# Mutational analysis of a minibinder against a phage protein

Target phage protein: MTDAPETYLFTPQEQAAHDIAQREQQKRADDDLKSVMSTEEGRRFMWRLLTESNVFGSSFSADPYLTAFKEGCRNFGLQMFEGLHRVCPELYALMADEAAKQQEKQS

Starting minibinder: MKKLLKKGLKIVLFFIESQASQSQKEIREESLKEAKERYEEKEADPNLTEDDIVAFVFQATGGFQMKLQ

In silico complex, binder last:
């Protein structure tokens, strides 16, 4: 049956307040992202989230439920990937370089 | 618990909430409620680990997407 999309319709004032709250939440998330990315430990953590979210791999599978699971995880990773490149592109480059050097040592 | 892990948990909740707003609406609100409840449990957990945060993400994103199938 139809979900309650009608209950999500806002007056112009409610829409404006919702937009402001959303922008503030985004700003706080961006600031937190910068903070985590400012340390090597934070960059290792964020790199793990990206790689385990399968951003750099395929979701293909013969099992449609496993494919859906992988796509859900990948969509999360892609949103994080976008945020990293928008908010701290130079720290992303540093993170990727650190990850490449770490993998070289472990192989 | 390290400040890094608490901040990391907060960041991943933000992205989970952003992804869910792009999902099918009929189960979105139940999924977000479950995710917020788990977030609060993890935030209060003195033994929180990176593995716990990764598991939380996968349940809230991949697990949710599987339910839509």
């Amino acid at each position: 049956m139809t979900d309650a999309p009608e209950t999500y319709l806002f007056t112009p004032q409610e829409q404006a307040a919702h937009d402001i709250a959303q922008r503030e939440q985004q700003k706080r998330a961006d600031d937190d992202l910068k903070s985590v990315m400012s340390t090597e430990e934070g960059r290792r953590f964020m790199w793990r989230l990206l790689t385990e979210s399968n951003v750099f791999g395929s979701s293909f599978s013969a099992d449609p439920y496993l494919t859906a699971f992988k796509e859900g995880c990948r969509n999360f990773g892609l949103q994080m990937f976008e945020g990293l490149h928008r908010v701290c592109p130079e720290l992303y480059a540093l993170m990727a370089d650190e990850a490449a050097k770490q993998q070289e040592k472990q192989s | 618990m390290k400040k890094l892990l608490k901040k990391g948990l907060k960041i991943v909740l933000f992205f989970i909430e952003s992804q869910a707003s792009q999902s099918q609406k009929e189960i979105r609100e139940e999924s977000l409620k479950e995710a917020k409840e788990r977030y609060e449990e993890k935030e209060a957990d003195p033994n929180l680990t990176e593995d716990d945060i990764v598991a939380f993400v996968f349940q809230a994103t991949g697990g949710f997407q599987m339910k839509l199938q």

All structures and outcomes here are computed predictions; no binding was measured.

Round 1. Q22E ranks better than the starting design and becomes the running best. Neither glutamine nor glutamate at this binder loop position makes a steady contact with the target, so the contacts do not explain the gain.

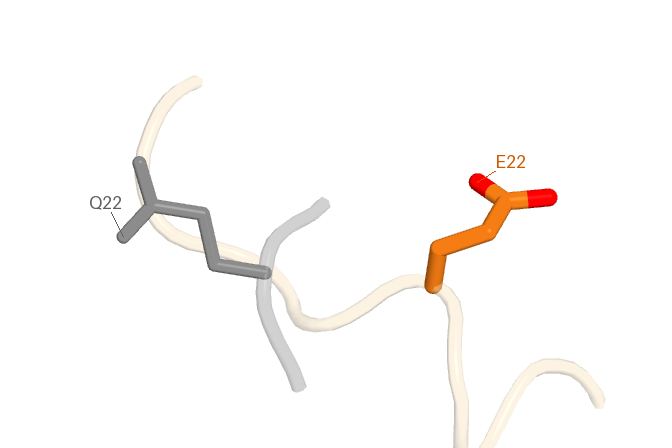
Q22E, with the old side chain (gray) overlaid on the new pose (new side chain orange); target residues, blue in close-ups, are too distant to appear. These views use one predicted model apiece and draw its polar contacts as dashes; a bond that most other predictions lack is treated as absent in the text.

Round 2. D51E, in binder helix 3, is predicted to be deleterious. Both acids form a salt bridge with target R48. Since the charge is conserved, the longer, more flexible glutamate may simply fit that pairing less well.

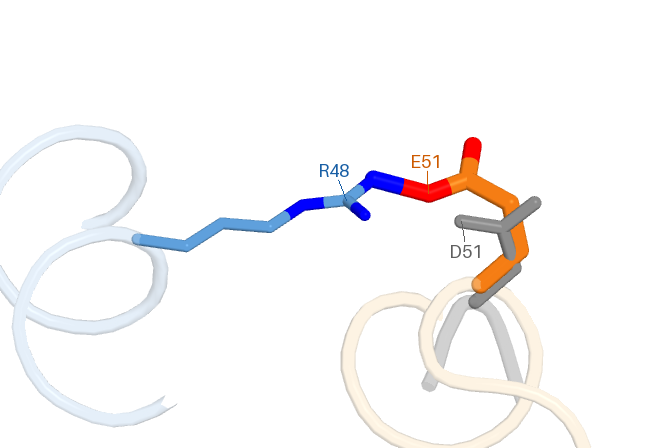
D51E beside target R48.

Round 3. E50V, also in helix 3, is inferior by the score. The glutamate lies against target F45 and forms a salt bridge with R48; valine touches both but is uncharged. In this pose, nonpolar contact apparently does not repay the lost charge pairing.

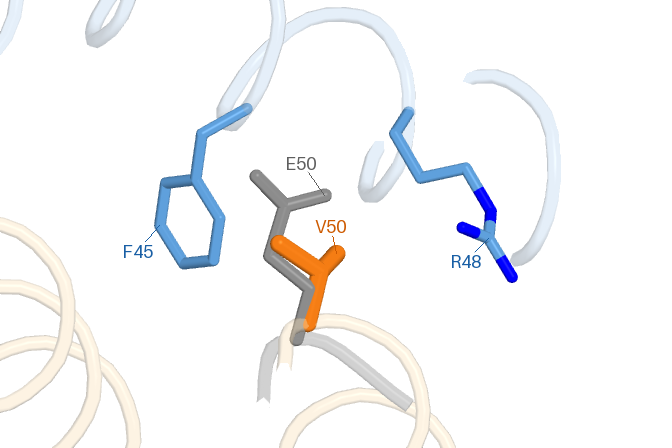
E50V with target F45 and R48.

Round 4. F15Y, in helix 1, is predicted to be neutral, and the running best is retained. Either ring rests on target F76, Q79 and M80, suggesting that this largely nonpolar patch tolerates the added hydroxyl without rewarding it.

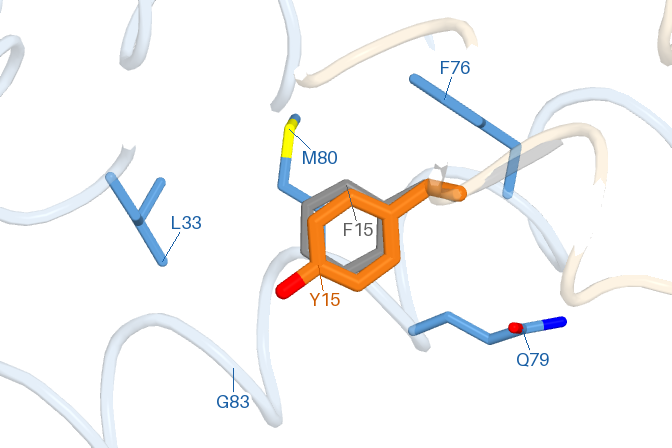
F15Y among target L33, F76, Q79, M80 and G83.

Round 5. I11S/F58T/Q65N ranks far worse. Beforehand, binder I11 in helix 1 contacts target D32, L33 and V36; in helix 3, F58 meets target E52, F69 and C73, and Q65 meets target A68 and G72. The mutant cannot be placed reliably on the target. Exchanging two large hydrophobic side chains for small polar ones is a plausible cause, although no mutation is isolated.

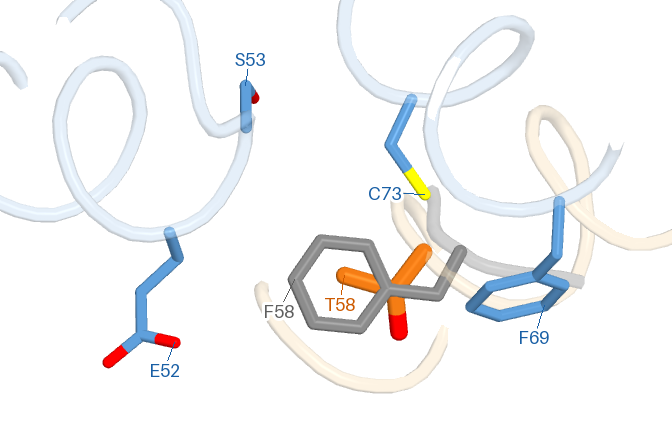
F58T with target E52, S53, F69 and C73.

Round 6. I16K/E50D/Q65H ranks level with the running best and is not kept. The binder shifts: position 16 in helix 1 leaves target F76, D50 only grazes target R48, and H65 keeps target G72 but loses A68. The salt bridge from position 50 thus seems dispensable in this altered pose, though gains and losses may cancel.

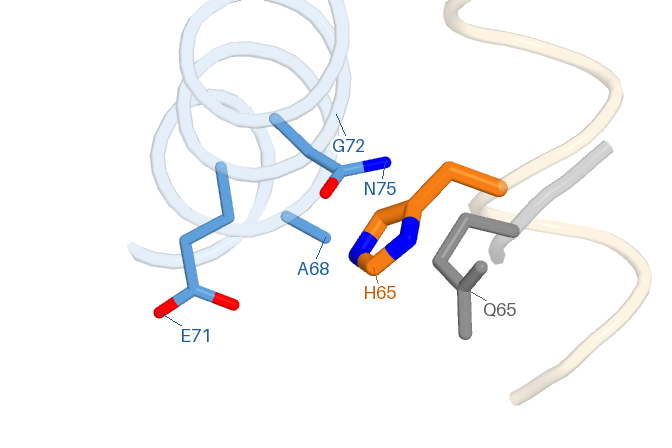
Q65H, overlaid on the new pose, with target A68, E71, G72 and N75.

Round 7. Q19R, in helix 1, is expected to reduce affinity sharply. Arginine retains the glutamine's contact with target N75 and also reaches Q79, while binder I16 loses target F76. A bulky positive group may be poorly accommodated beside these uncharged residues.

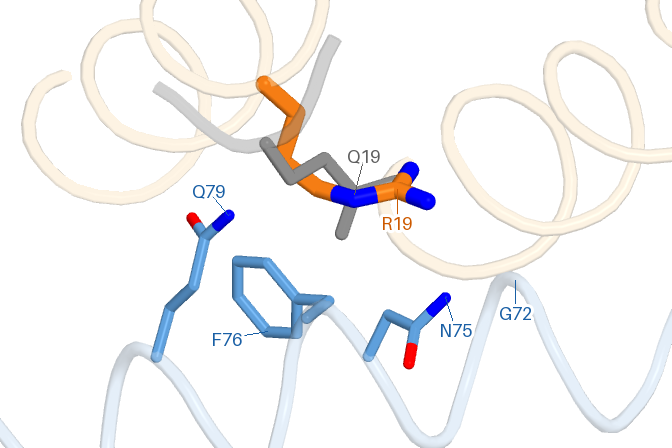
Q19R with target G72, N75, F76 and Q79.

Round 8. With M66Q, in helix 3, the design is predicted to bind more weakly. Methionine lies against target Y65 and F69; glutamine touches target A68 and F69 and hydrogen-bonds to the Y65 backbone. That bond may not offset the cost of taking a polar amide out of water.

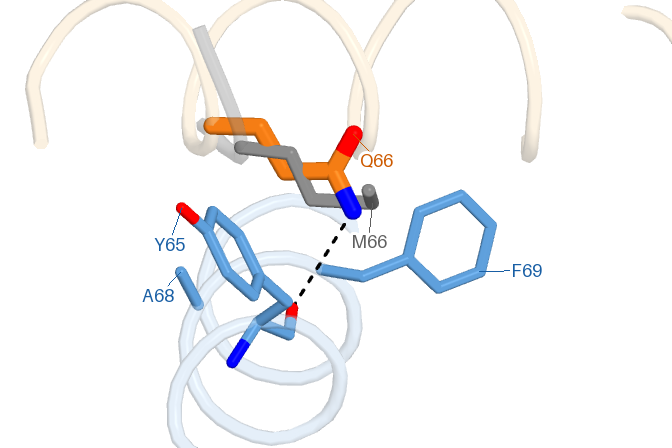
M66Q beside target Y65, A68 and F69.

Round 9. G8A/Y39F/D45N is superior by the score, and all three mutations join Q22E in the running best. In helix 1, G8 only brushes target V36 and F45, whereas alanine settles against F45. Binder positions 39 (helix 2) and 45 (a loop) have no steady target contact before or after. Alanine could both fill a small gap and stabilize the helix, but its contribution cannot be separated from the others.

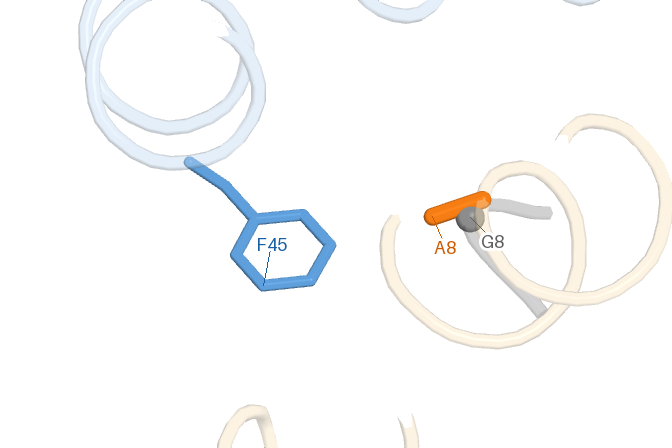
G8A next to target F45.

Round 10. L4Q/V54I/V57H is predicted to be strongly deleterious. In helix 1, position 4 trades packing against target V36, E41 and G42 for hydrogen bonds to T39 and the S35 backbone. In helix 3, position 54 keeps target F45 and swaps R48 for L49. Position 57, previously touching only target F76, adds L49, C73 and a hydrogen bond to S53. Burying polar groups in largely nonpolar surroundings may outweigh the new bonds, but individual effects are unresolved.

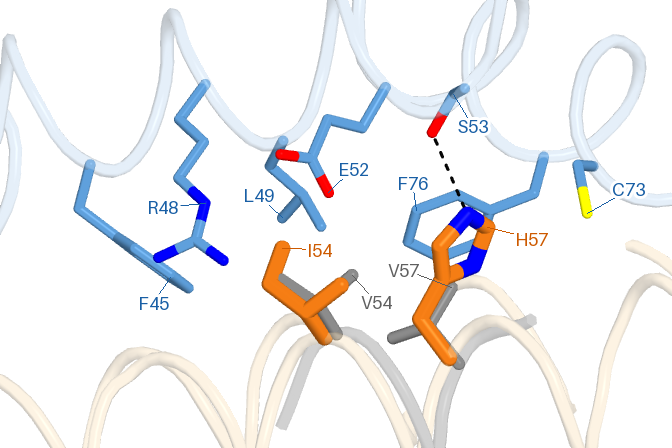
V54I/V57H with target F45, R48, L49, S53, C73 and F76.

Round 11. K10Y/V54Y/M66Y leaves the ranking about unchanged and is not carried forward. In a shifted pose, position 10 in helix 1 goes from grazing target D32 to lying against D32 and V36. Binder Y54 adds target L49 to F45 and R48, while binder Y66 loses target Y65 and F69. These changes may offset one another.

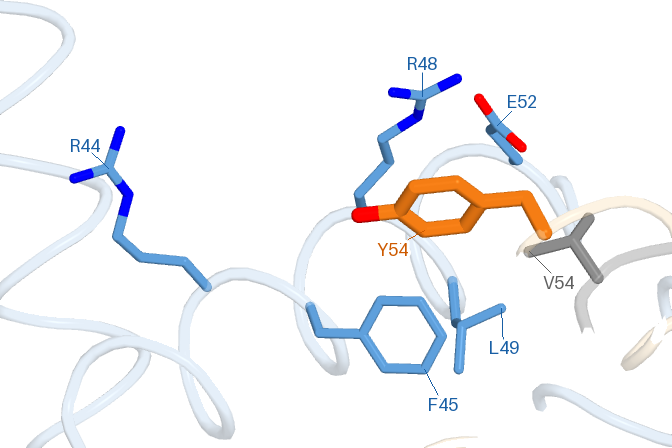
V54Y among target R44, F45, R48, L49 and E52.

Round 12. I11L is expected to leave affinity essentially unchanged, so isoleucine stays. Leucine keeps target L33 and exchanges D32 and V36 for A29 and M46. Hydrophobic bulk appears to matter more here than exact branching.

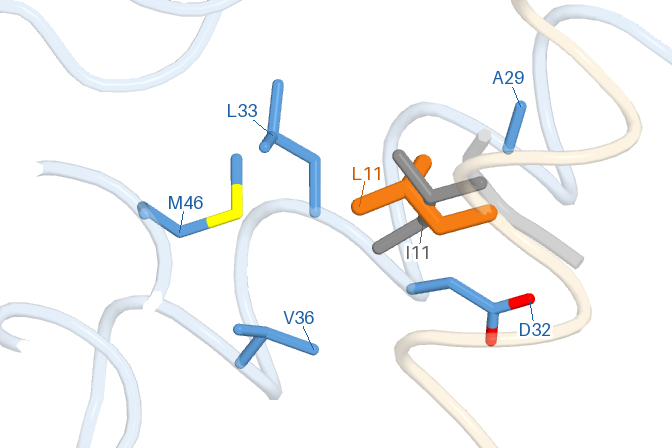
I11L with target A29, D32, L33, V36 and M46.

Round 13. V57W is far inferior by the score. Valine touches target F76 alone; tryptophan also reaches L49, G77 and M80 and hydrogen-bonds to S53. However, binder V12 and F15 both lose target F76. The large ring probably crowds out neighboring packing, consistent with the result for the histidine-containing mutant in round 10.

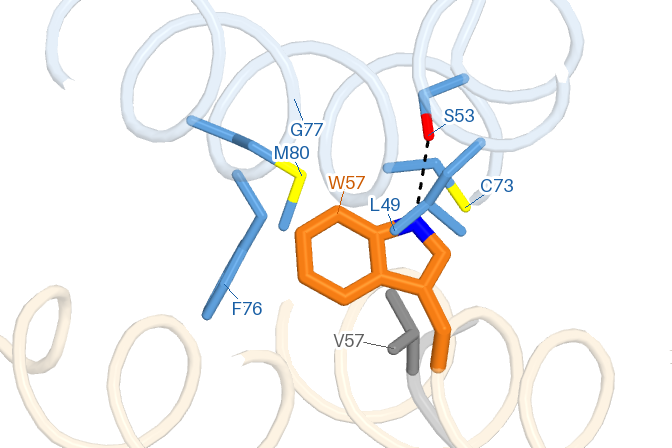
V57W among target L49, S53, C73, F76, G77 and M80.

Round 14. T61P, in helix 3, is predicted to make binding much weaker. The threonine's contact with target F76 disappears, proline finds no steady partner, and the binder shifts. Proline lacks the backbone amide hydrogen used in helical hydrogen bonding, so it likely distorts this helix.

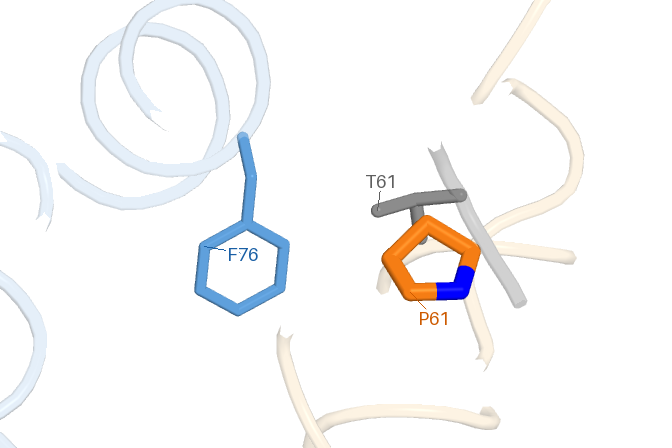
T61P, overlaid on the new pose, with target F76.

Round 15. Q69E, at the binder's C-terminus, ranks worse. Glutamine touches target Y65 and A68, whereas glutamate keeps only A68. A carboxylate may prefer water to the surface of the aromatic ring.

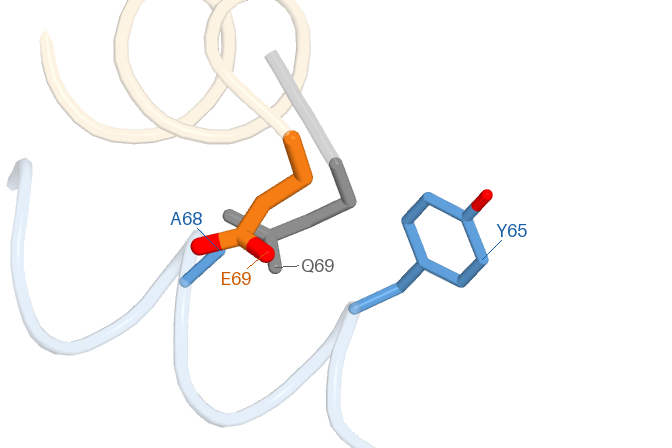
Q69E beside target Y65 and A68.

Round 16. I16L/F58V/M66V is expected to reduce affinity greatly. The pose changes, and position 16 loses target F76. Position 58 gives up target E52, S53 and C73 for F69 alone, while position 66 adds target A68 to Y65 and F69. As in round 5, removal of the binder's F58 ring is a plausible cause that is not tested alone.

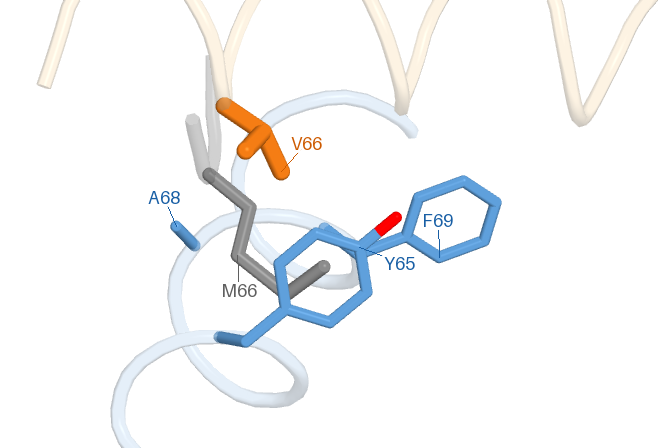
M66V, overlaid on the new pose, with target Y65, A68 and F69.

Round 17. With Q19M the design is predicted to bind more tightly, and it becomes the running best. The side chain moves from target N75 to Q79 as the binder resettles, bringing binder L4 onto target F45 and binder K7 onto target T39 and G42. Arginine also reaches Q79 in round 7, so the benefit more likely comes from methionine's uncharged, nonpolar character and the accompanying repacking than from that contact alone.

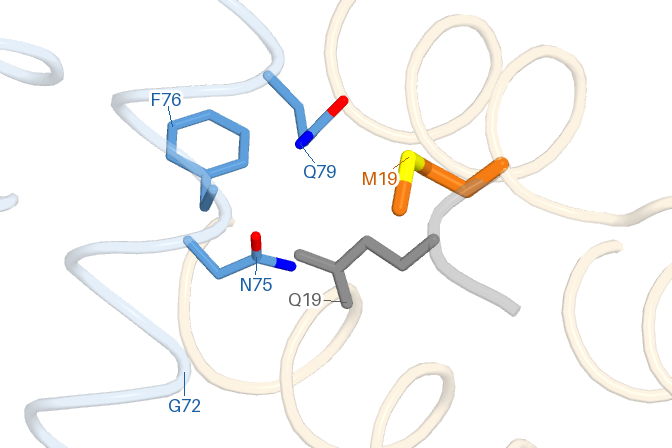
Q19M with target G72, N75, F76 and Q79.

Round 18. A8D ranks far worse than the running best. Aspartate, like alanine, touches target F45, but the pose moves and binder K7 loses target V36, T39 and G42. Pressing a charge against a nonpolar ring is probably costly, and aspartate is also a poorer helix former.

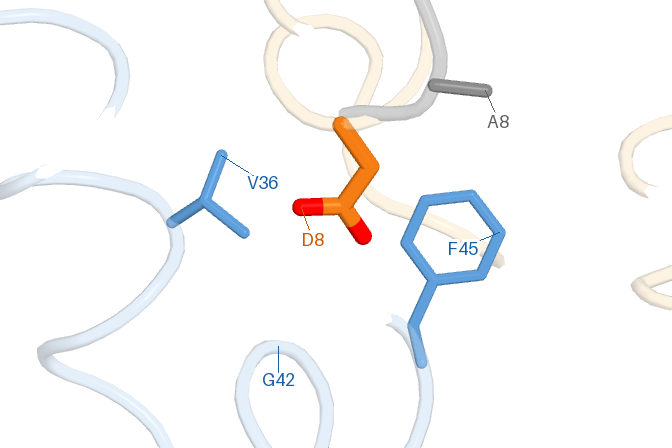
A8D with target V36, G42 and F45.

Round 19. I11T/F14E/K25R is predicted to be highly deleterious. Binder I11 sits among target V36, F45, M46, L49, F76 and M80; threonine, in a shifted pose, meets only L33. Binder F14, in helix 1, spans target A29, D30, L33, M80, G83 and V87; glutamate keeps only A29 and approaches the like-charged D32. Position 25, in helix 2, loses a marginal contact with target H18. Lost hydrophobic packing and charge repulsion probably both contribute, in unknown shares.

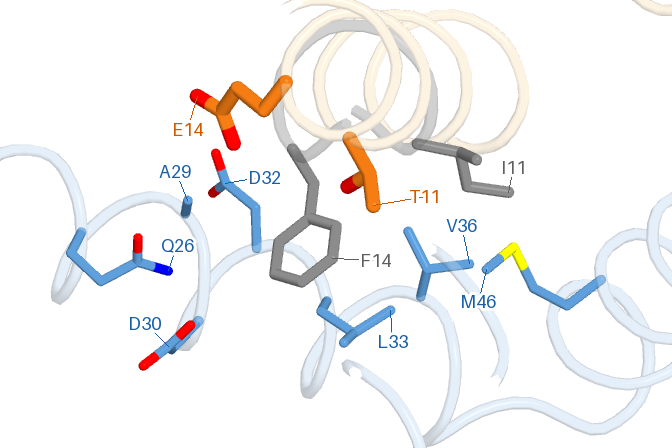
I11T/F14E with target Q26, A29, D30, D32, L33, V36 and M46.

The best design overall is that of round 17, which carries G8A/Q19M/Q22E/Y39F/D45N. It ranks far better than the start, and its interface is predicted with confidence.

Final sequence: MKKLLKKALKIVLFFIESMASESQKEIREESLKEAKERFEEKEANPNLTEDDIVAFVFQATGGFQMKLQ

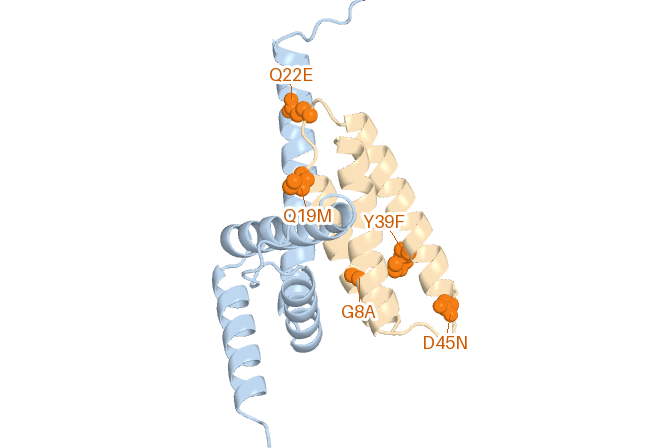
The final complex, with the target pale blue, the binder pale orange and side chains that differ from the start as orange spheres.

The predictions favor a binder whose helices 1 and 3 cover the target's hydrophobic surface around F45, L49, F76 and M80. On helix 1, this means a small nonpolar residue at position 8, isoleucine or leucine at 11, aromatic rings at 14 and 15, and methionine over glutamine or arginine at 19. On helix 3, it means a compact valine at 57, phenylalanine at 58 and threonine over proline at 61. The evidence for positions 14 and 58, and for alanine over glycine at 8, rests on contacts and combined mutations.

Around this core, the predictions favor binder E50 and D51 paired with target R48, methionine over glutamine at 66, and glutamine over glutamate at 69. They also favor binder E22, which hydrogen-bonds to target H18 in the final pose. They disfavor charged or polar groups against the nonpolar surface, oversized side chains at 57 and proline within helix 3. Additional contacts or hydrogen bonds alone do not ensure a better-ranked design.